Student: Which surface does this nanobody cover on its target, a TonB C-terminal domain-containing protein from Ignavibacteriales?

Target: MKNSFYSLLFFFLCLGVSGFAQEEKLDKYPEPVGGIEAMIKNVVYPVSAKEVGIQGKVLVKTIIDENGNVVETEIIESVNADCDKAAMDAIKKTKFTPGIKDNKPVKSEVTIPVMFKLS

Starting nanobody: QVQLQESGGGLVQPGGSLRLSCAASGFTLNNYYVGWFRQAPGKEREFVAASLVFYNDANYADSVKGRFTISTDNAKNTVYLQMNSLNSGDTAVYYCAARSWLRIGPRSPEKYQYWGQGTQVTVSS

Predicted structure:
């Protein structure tokens, strides 16, 4: 009898990678001081995008420190370079309340949607 | 004190309609995803619909697209779910929920911070 089953026993080891990283859960999330409207006031719709009717939602991963200051931004969903920059610039100009966990202000990561919509 | 209170559930025949309401107190819905979830007996809680209220950006489960519509009355701080063309698969307890707009994934129930008590919808002939 031929023993030809080693290639059939080629399993990917399903190592139990338990505890996949989950998005951080806070007791309170950062919020723009002055509300969403205060952040939106800082958004400058690029003239080049407006003239050709470019619209969309930019998603910006944002690190906010314990004092409510934006210390890092990264585009995770893009519209175009000009809209992406306008979104990041608006967020960087915005003061936030800090995230809260266990009654303490914490450095936190959030994802901020910035909508570019012509009406 | 943050509270969500559902109303408008009941018994309806197949093909009928119901309108659910979710009234919020203790916060303004404008800065939230507000969603509807449902749970049938013996099943897990499932996503129905959600809106990022400030942008009026609505999302629907495939099973309800074209039949259900989420809307908001900001003056009443209330979100509605209009349910049309109901069938037996829509029988469930419906929950209103709210979460921060600063998180990804409007469909994931574990990301919702505030929940209502639920309202029963029963579709039977």
């Amino acid at each position: 009898m031929k023993n030809s089953f080693y290639s059939l026993l080629f399993f990917f080891l399903c190592l139990g990678v338990s505890g996949f990283a989950q998005e951080e859960k806070l007791d309170k999330y950062p919020e723009p001081v002055g509300g969403i409207e205060a952040m939106i006031k800082n958004v400058v719709y690029p003239v080049s995008a407006k003239e050709v009717g470019i619209q969309g939602k930019v998603l910006v991963k944002t690190i906010i420190d314990e004092n409510g200051n934006v210390v890092e931004t990264e585009i995770i969903e893009s519209v175009n370079a000009d809209c992406d920059k306008a979104a990041m610039d608006a967020i960087k100009k915005t003061k936030f309340t800090p995230g809260i966990k266990d009654n303490k202000p914490v450095k936190s990561e959030v994802t901020i949607p910035v909508m570019f919509k012509l009406s | 004190q943050v509270q969500l209170q559902e109303s408008g559930g009941g018994l309806v025949q197949p093909g009928g309609s119901l309108r659910l309401s979710c009234a919020a107190s203790g916060f303004t819905l404008n800065n939230y995803y507000v969603g509807w979830f449902r749970q049938a007996p013996g099943k897990e809680r499932e996503f129905v619909a959600a809106s990022l209220v400030f942008y009026n950006d609505a999302n629907y489960a495939d099973s309800v697209k074209g039949r259900f519509t989420i809307s908001t009355d900001n003056a009443k701080n209330t979100v509605y779910l209009q349910m049309n063309s109901l069938n037996s698969g829509d029988t469930a307890v419906y929950y209103c929920a709210a979460r921060s707009w600063l998180r990804i994934g409007p469909r994931s129930p574990e990301k919702y911070q505030y929940w209502g008590q639920g309202t029963q919808v029963t579709v039977s002939s």

Tutor: A largely hydrophobic patch spanning a strand (Val110 to Met115), a helix (Ile36 to Ile40) and a loop around Tyr29. Numbering is sequential along each chain, without an antibody scheme. All structures and outcomes here are computed, and none has been measured.

Student: In the binder's CDR3, Ser100 touches target Tyr29, and Trp101 nestles among Pro32, Ile36, Met39, Ile112 and Pro113. What does Ser100→Leu/Trp101→Ile do to binding?

Tutor: Predicted strength falls sharply, and no reliable pose emerges. Isoleucine probably cannot fill the indole's space, though Leu100 may also hurt.

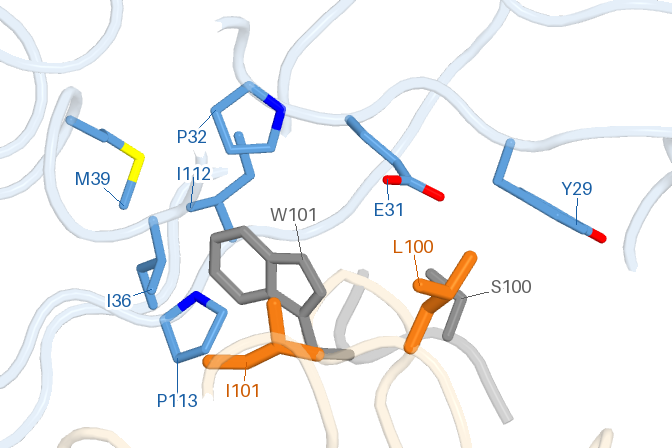
Ser100→Leu/Trp101→Ile near target Tyr29, Ile36 and Pro113, with old side chains gray, new ones orange and target residues blue. Only one of the repeated predictions is pictured each time, with dashes for its possible hydrogen bonds; only those that persist from model to model count as bonds in the text.

Student: CDR1's Tyr32 grazes target Glu31. CDR3's Leu102 lies against Pro30, Val110 and Ile112, hydrogen-bonding backbone to backbone with Thr111. Does Tyr32→Ser/Leu102→Met favour binding?

Tutor: It does in the prediction, and becomes the parent sequence. Ser32 has no lasting contact, while Met102 keeps leucine's. Flexible methionine may fit better, but either substitution could be responsible.

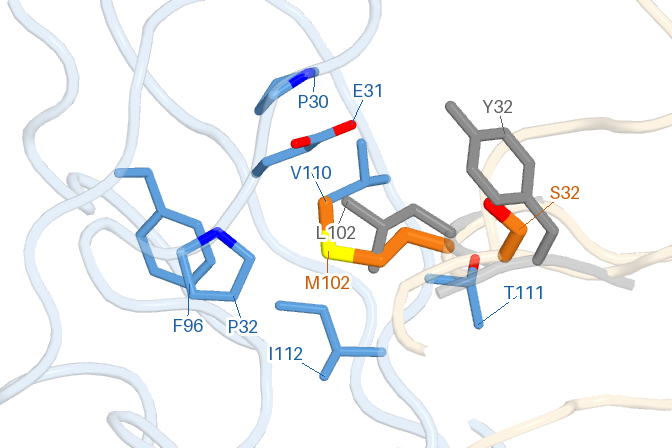
Tyr32→Ser/Leu102→Met near target Glu31, Val110 and Ile112.

Student: CDR2's Leu52 rests on target Pro113, and CDR3's Arg103 lies against Tyr29 and hydrogen-bonds to it. Does Leu52→Met/Arg103→Tyr tighten the complex?

Tutor: It loosens the modelled complex. Met52 only brushes Ile36, and Tyr103 skims Glu24 and Thr111. Losing the Pro113 and Tyr29 contacts plausibly explains it.

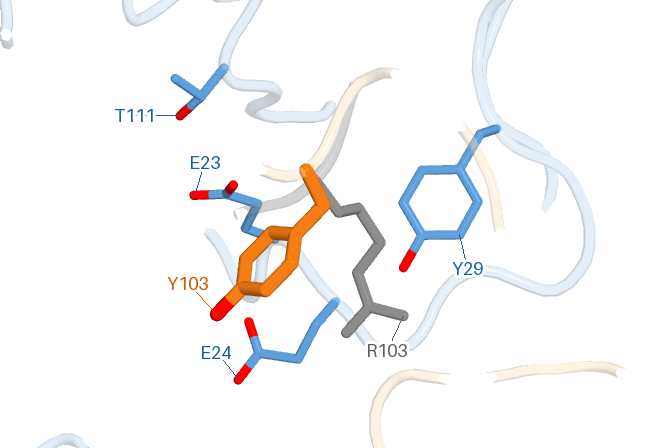
Arg103→Tyr near target Glu24, Tyr29 and Thr111.

Student: CDR2's Asp57 forms a salt bridge with target Lys57. Does Asp57→Gln/Arg103→Leu, which also replaces Tyr29's partner, strengthen the hold?

Tutor: No, predicted binding stays roughly level, so the parent sequence stands. Gln57 hydrogen-bonds to Lys57 and Leu103 still touches Tyr29, which may be compensation enough.

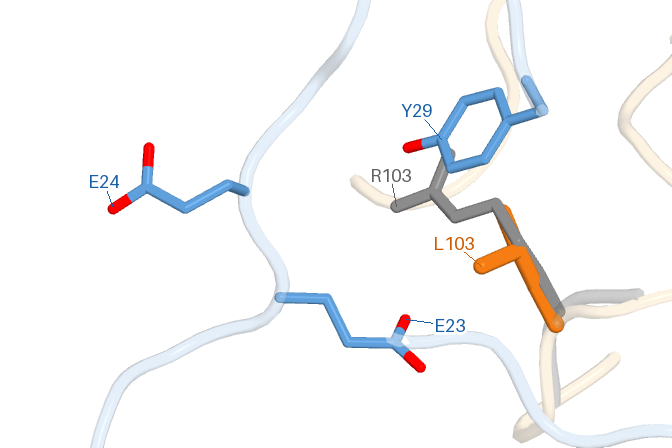
Arg103→Leu near target Glu24 and Tyr29.

Student: Ser100 sits against target Tyr29, and Met102 against Pro30, Val110 and Ile112. Would Ser100→Val/Met102→Lys bind less well?

Tutor: Yes, far less well in the model. Val100 reaches Tyr29 and Val110, but Lys102 merely grazes Thr111, losing the backbone bond. The pose shifts, pulling binder Trp101 off Met39 and Arg103 off Tyr29. A charge in that hydrophobic site is the likely problem, though valine may contribute.

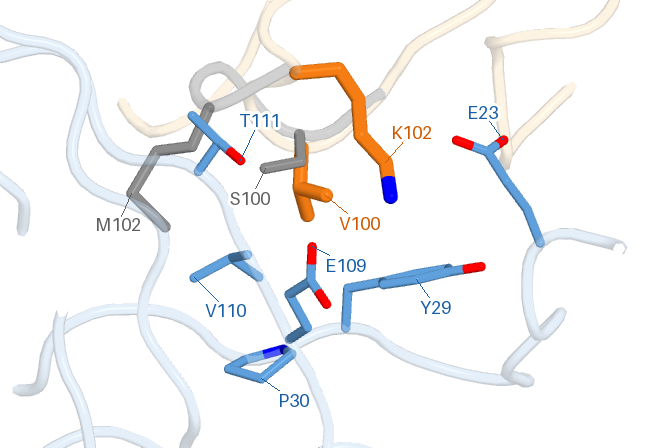
Ser100→Val/Met102→Lys near target Tyr29, Val110 and Thr111, with the old binder laid onto the new pose.

Student: Asp57 pairs with target Lys57, while CDR3's Arg99 has no stable contact. What is the impact of Asp57→Glu/Arg99→Met?

Tutor: Computed binding strength increases, and this variant becomes the parent sequence. Glu57 keeps the salt bridge and also lies against Lys57 and Met115, presumably thanks to its extra methylene. Met99 stays off the target but could act indirectly.

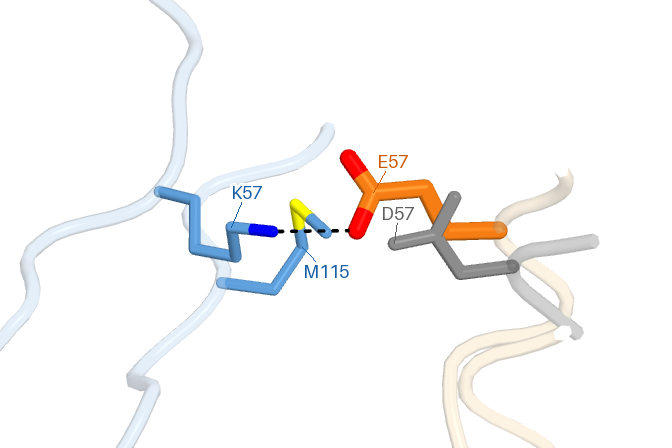
Asp57→Glu near target Lys57 and Met115.

Student: CDR1's Tyr33 brushes target Lys57. Arg103 now has a salt bridge to Glu24 besides its Tyr29 contacts. Is Tyr33→Met/Arg103→Tyr favourable?

Tutor: It is predicted to disfavour binding. Met33 makes no steady contact, and Tyr103 only grazes Thr111. Both variants with Tyr103 give up Tyr29, suggesting the ring fits poorly here.

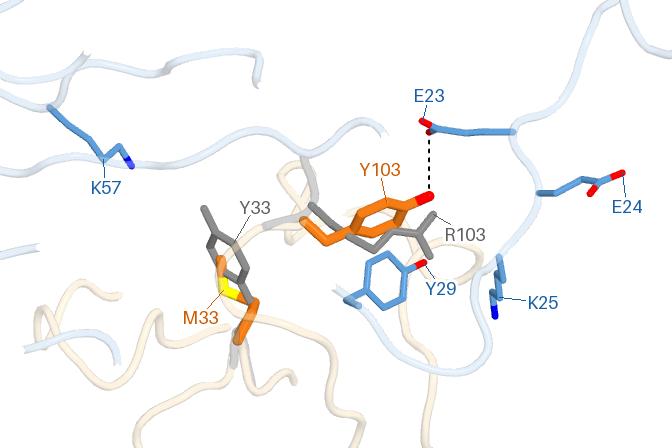
Tyr33→Met/Arg103→Tyr near target Lys57, Glu24 and Tyr29.

Student: Tyr33 has that light touch on Lys57, and Trp101 now hydrogen-bonds to target Glu31 from its hydrophobic pocket. Does Tyr33→Ile/Trp101→Arg tighten or loosen things?

Tutor: The modelled complex loosens greatly, leaving no trustworthy pose. Burying arginine's charge is probably costly. Both replacements of Trp101 lose the pose, although neither comes alone.

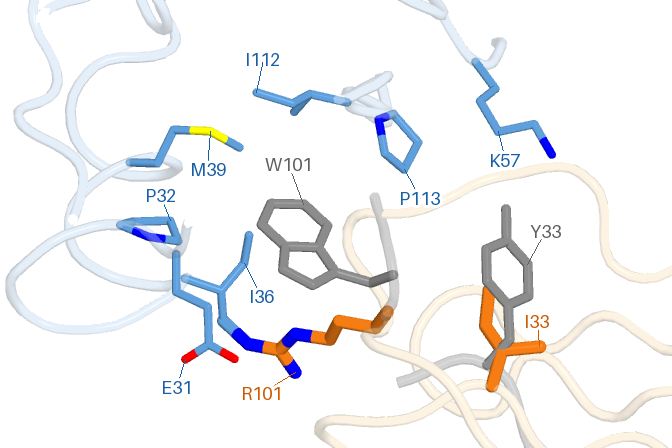
Tyr33→Ile/Trp101→Arg near target Lys57, Ile36, Met39 and Ile112.

Student: CDR2's Tyr55 covers target Ile40, Pro113, Val114 and Met115, hydrogen-bonding to Pro113's backbone. Arg103 holds Glu24 and Tyr29. Does Tyr55→Ala/Arg103→Met strengthen the grip?

Tutor: No, predicted binding weakens. Ala55 retains only Met115 from that patch, adding a backbone hydrogen bond to Lys117. Met103 touches Tyr29 without arginine's polar bonds. Both lost coverage and lost bonds could matter.

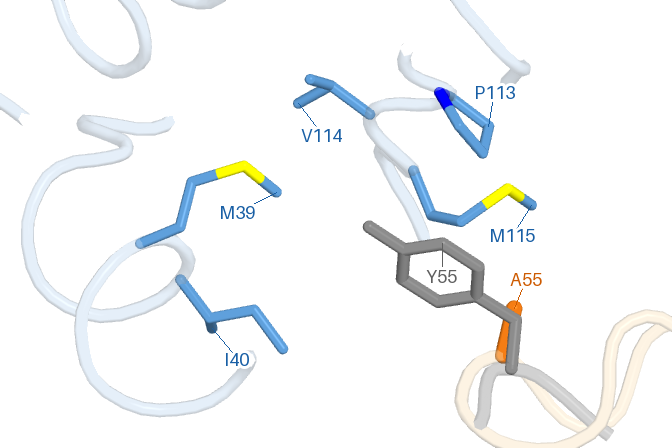
Tyr55→Ala near target Ile40, Pro113 and Met115.

Student: Starting from those same contacts, would Tyr55→Trp/Arg103→Lys bind less well?

Tutor: No, about as well in the model, and the parent sequence stays. Trp55 spans Ile40 and Met115 without the hydrogen bond, while Lys103 lies against Glu23 and Tyr29. Aromatic bulk and a long cationic side chain seem adequate replacements.

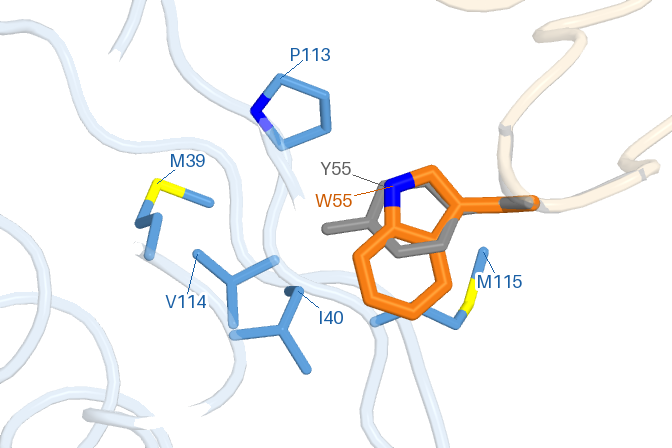
Tyr55→Trp near target Ile40, Pro113 and Met115.

Student: CDR2's Phe54 rests on the target helix at Ile36, Glu37 and Ile40. CDR3's Ile104 skims Ile76 and Thr111. How does Phe54→Leu/Ile104→Thr affect binding?

Tutor: Predicted strength is essentially unaffected, so neither is kept. Leu54 retains both isoleucines, though binder Tyr55 loses Ile40. Thr104 touches Thr111 and makes a backbone hydrogen bond to target Glu23, which also gains salt bridges with binder Arg103 and Lys111. Gains may offset losses.

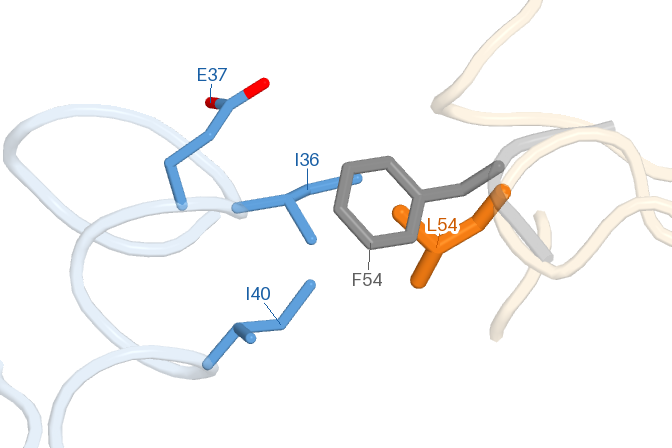
Phe54→Leu near target Ile36, Glu37 and Ile40.

Student: Leu52 sits on target Pro113, and CDR3's Tyr114 grazes Asp27. Does Leu52→Trp/Tyr114→Phe favour binding?

Tutor: It strongly disfavours it in the prediction. Trp52 reaches Lys57 as well as Pro113, and Phe114 has no lasting contact. Binder Tyr55 loses Ile40, and Glu57 no longer nestles against Lys57 and Met115. The bulky indole probably crowds its neighbours.

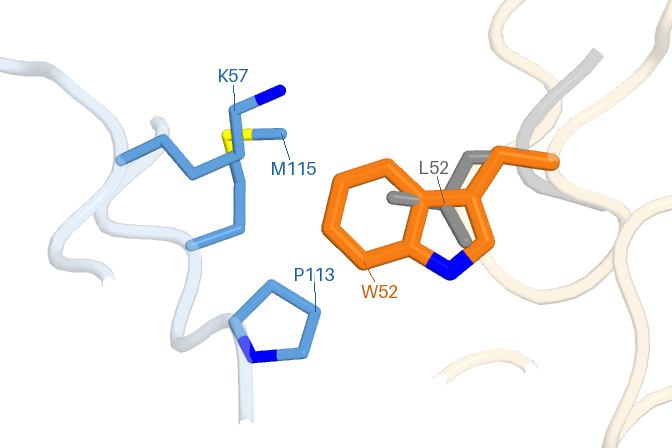
Leu52→Trp near target Lys57, Pro113 and Met115.

Student: CDR1's Asn31 now touches target Glu31, and Tyr114 skims Asp27. Does Asn31→Asp/Tyr114→Leu tighten the complex?

Tutor: The modelled complex is about as tight as before, so the parent sequence remains. Leu114 stays off the target, and Asp31 sits near the like-charged Glu31. The contacts don't explain why that is tolerated.

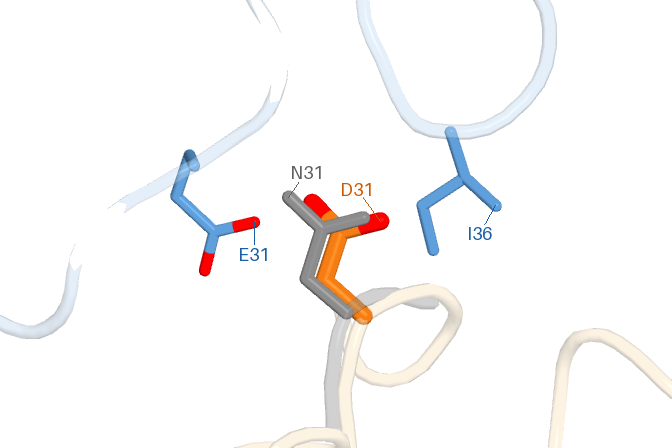
Asn31→Asp near target Glu31 and Ile36.

Student: Leu52 touches target Pro113, and Phe54 covers Ile36, Glu37 and Ile40. Does Leu52→Tyr/Phe54→Tyr strengthen the hold?

Tutor: No, computed binding gets weaker. Both tyrosines keep those contacts, and hydrogen bonds appear elsewhere, but binder Glu57 loses its close fit against Lys57 and Met115, and Met102 loses a contact with Phe96. As with tryptophan, a ring at 52 may disturb its neighbours.

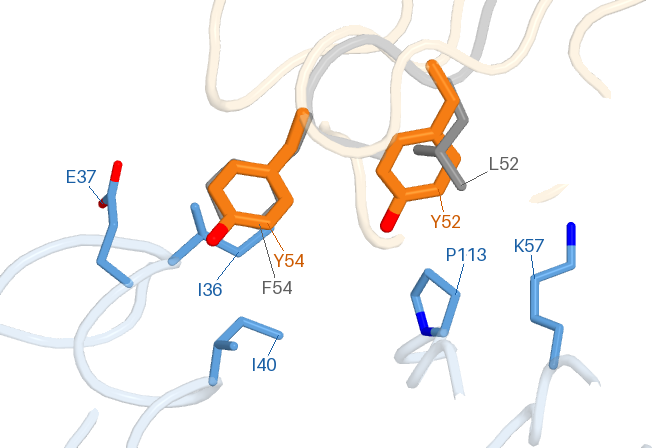
Leu52→Tyr/Phe54→Tyr near target Pro113, Ile36 and Ile40.

Student: With Phe54 on the target helix and Arg103 holding Glu24 and Tyr29, would Phe54→Leu/Arg103→Ile bind less well?

Tutor: Yes, according to the model. Leu54 again drops Glu37, and binder Tyr55 loses Ile40. Ile103 touches Tyr29 without polar bonds. Leucine at either position appears in a variant that holds level, so the cost may come from isoleucine's branching or from combined losses.

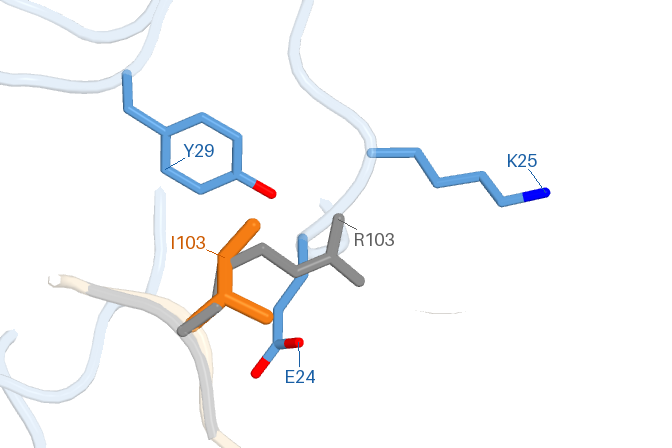
Arg103→Ile near target Glu24 and Tyr29.

Student: Which design is best overall?

Tutor: The one carrying Tyr32→Ser/Asp57→Glu/Arg99→Met/Leu102→Met. Its modelled interface is confident, and it is predicted to bind far better than the starting nanobody.

Final nanobody: QVQLQESGGGLVQPGGSLRLSCAASGFTLNNSYVGWFRQAPGKEREFVAASLVFYNEANYADSVKGRFTISTDNAKNTVYLQMNSLNSGDTAVYYCAAMSWMRIGPRSPEKYQYWGQGTQVTVSS

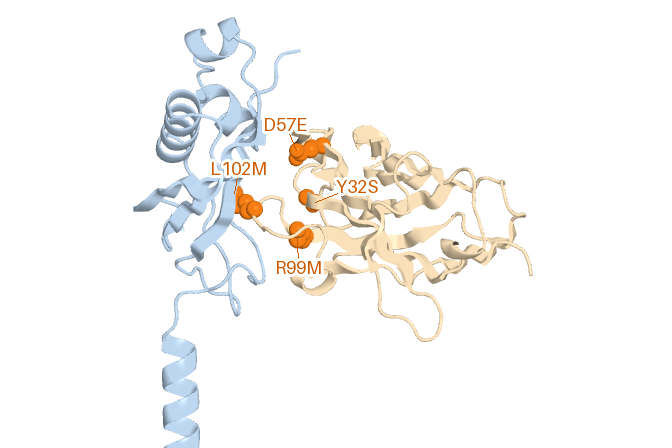
The whole final complex, with the target pale blue, the binder pale orange and side chains that differ from the start as orange spheres.

Student: So what does this target want from a binder?

Tutor: The predictions favour a hydrophobic centre with polar partners at its edges, though paired substitutions make each preference an inference. Binder Trp101 fills the pocket between helix and strand. Beside it, position 102 suits an uncharged, hydrophobic side chain such as methionine, its backbone bonded to target Thr111.

In CDR2, they favour leucine at 52 on target Pro113, phenylalanine at 54 on the helix, a large aromatic at 55 reaching Ile40 and Met115, and glutamate at 57 facing Lys57. Binder position 103 does best touching target Tyr29, with arginine adding polar bonds, although lysine and leucine can be tolerated.

The predictions argue against replacing Trp101, placing charges at 101 or 102, putting rings at 52 or 103, and shrinking 55 to alanine. Enlarging Ser100 is also suspect.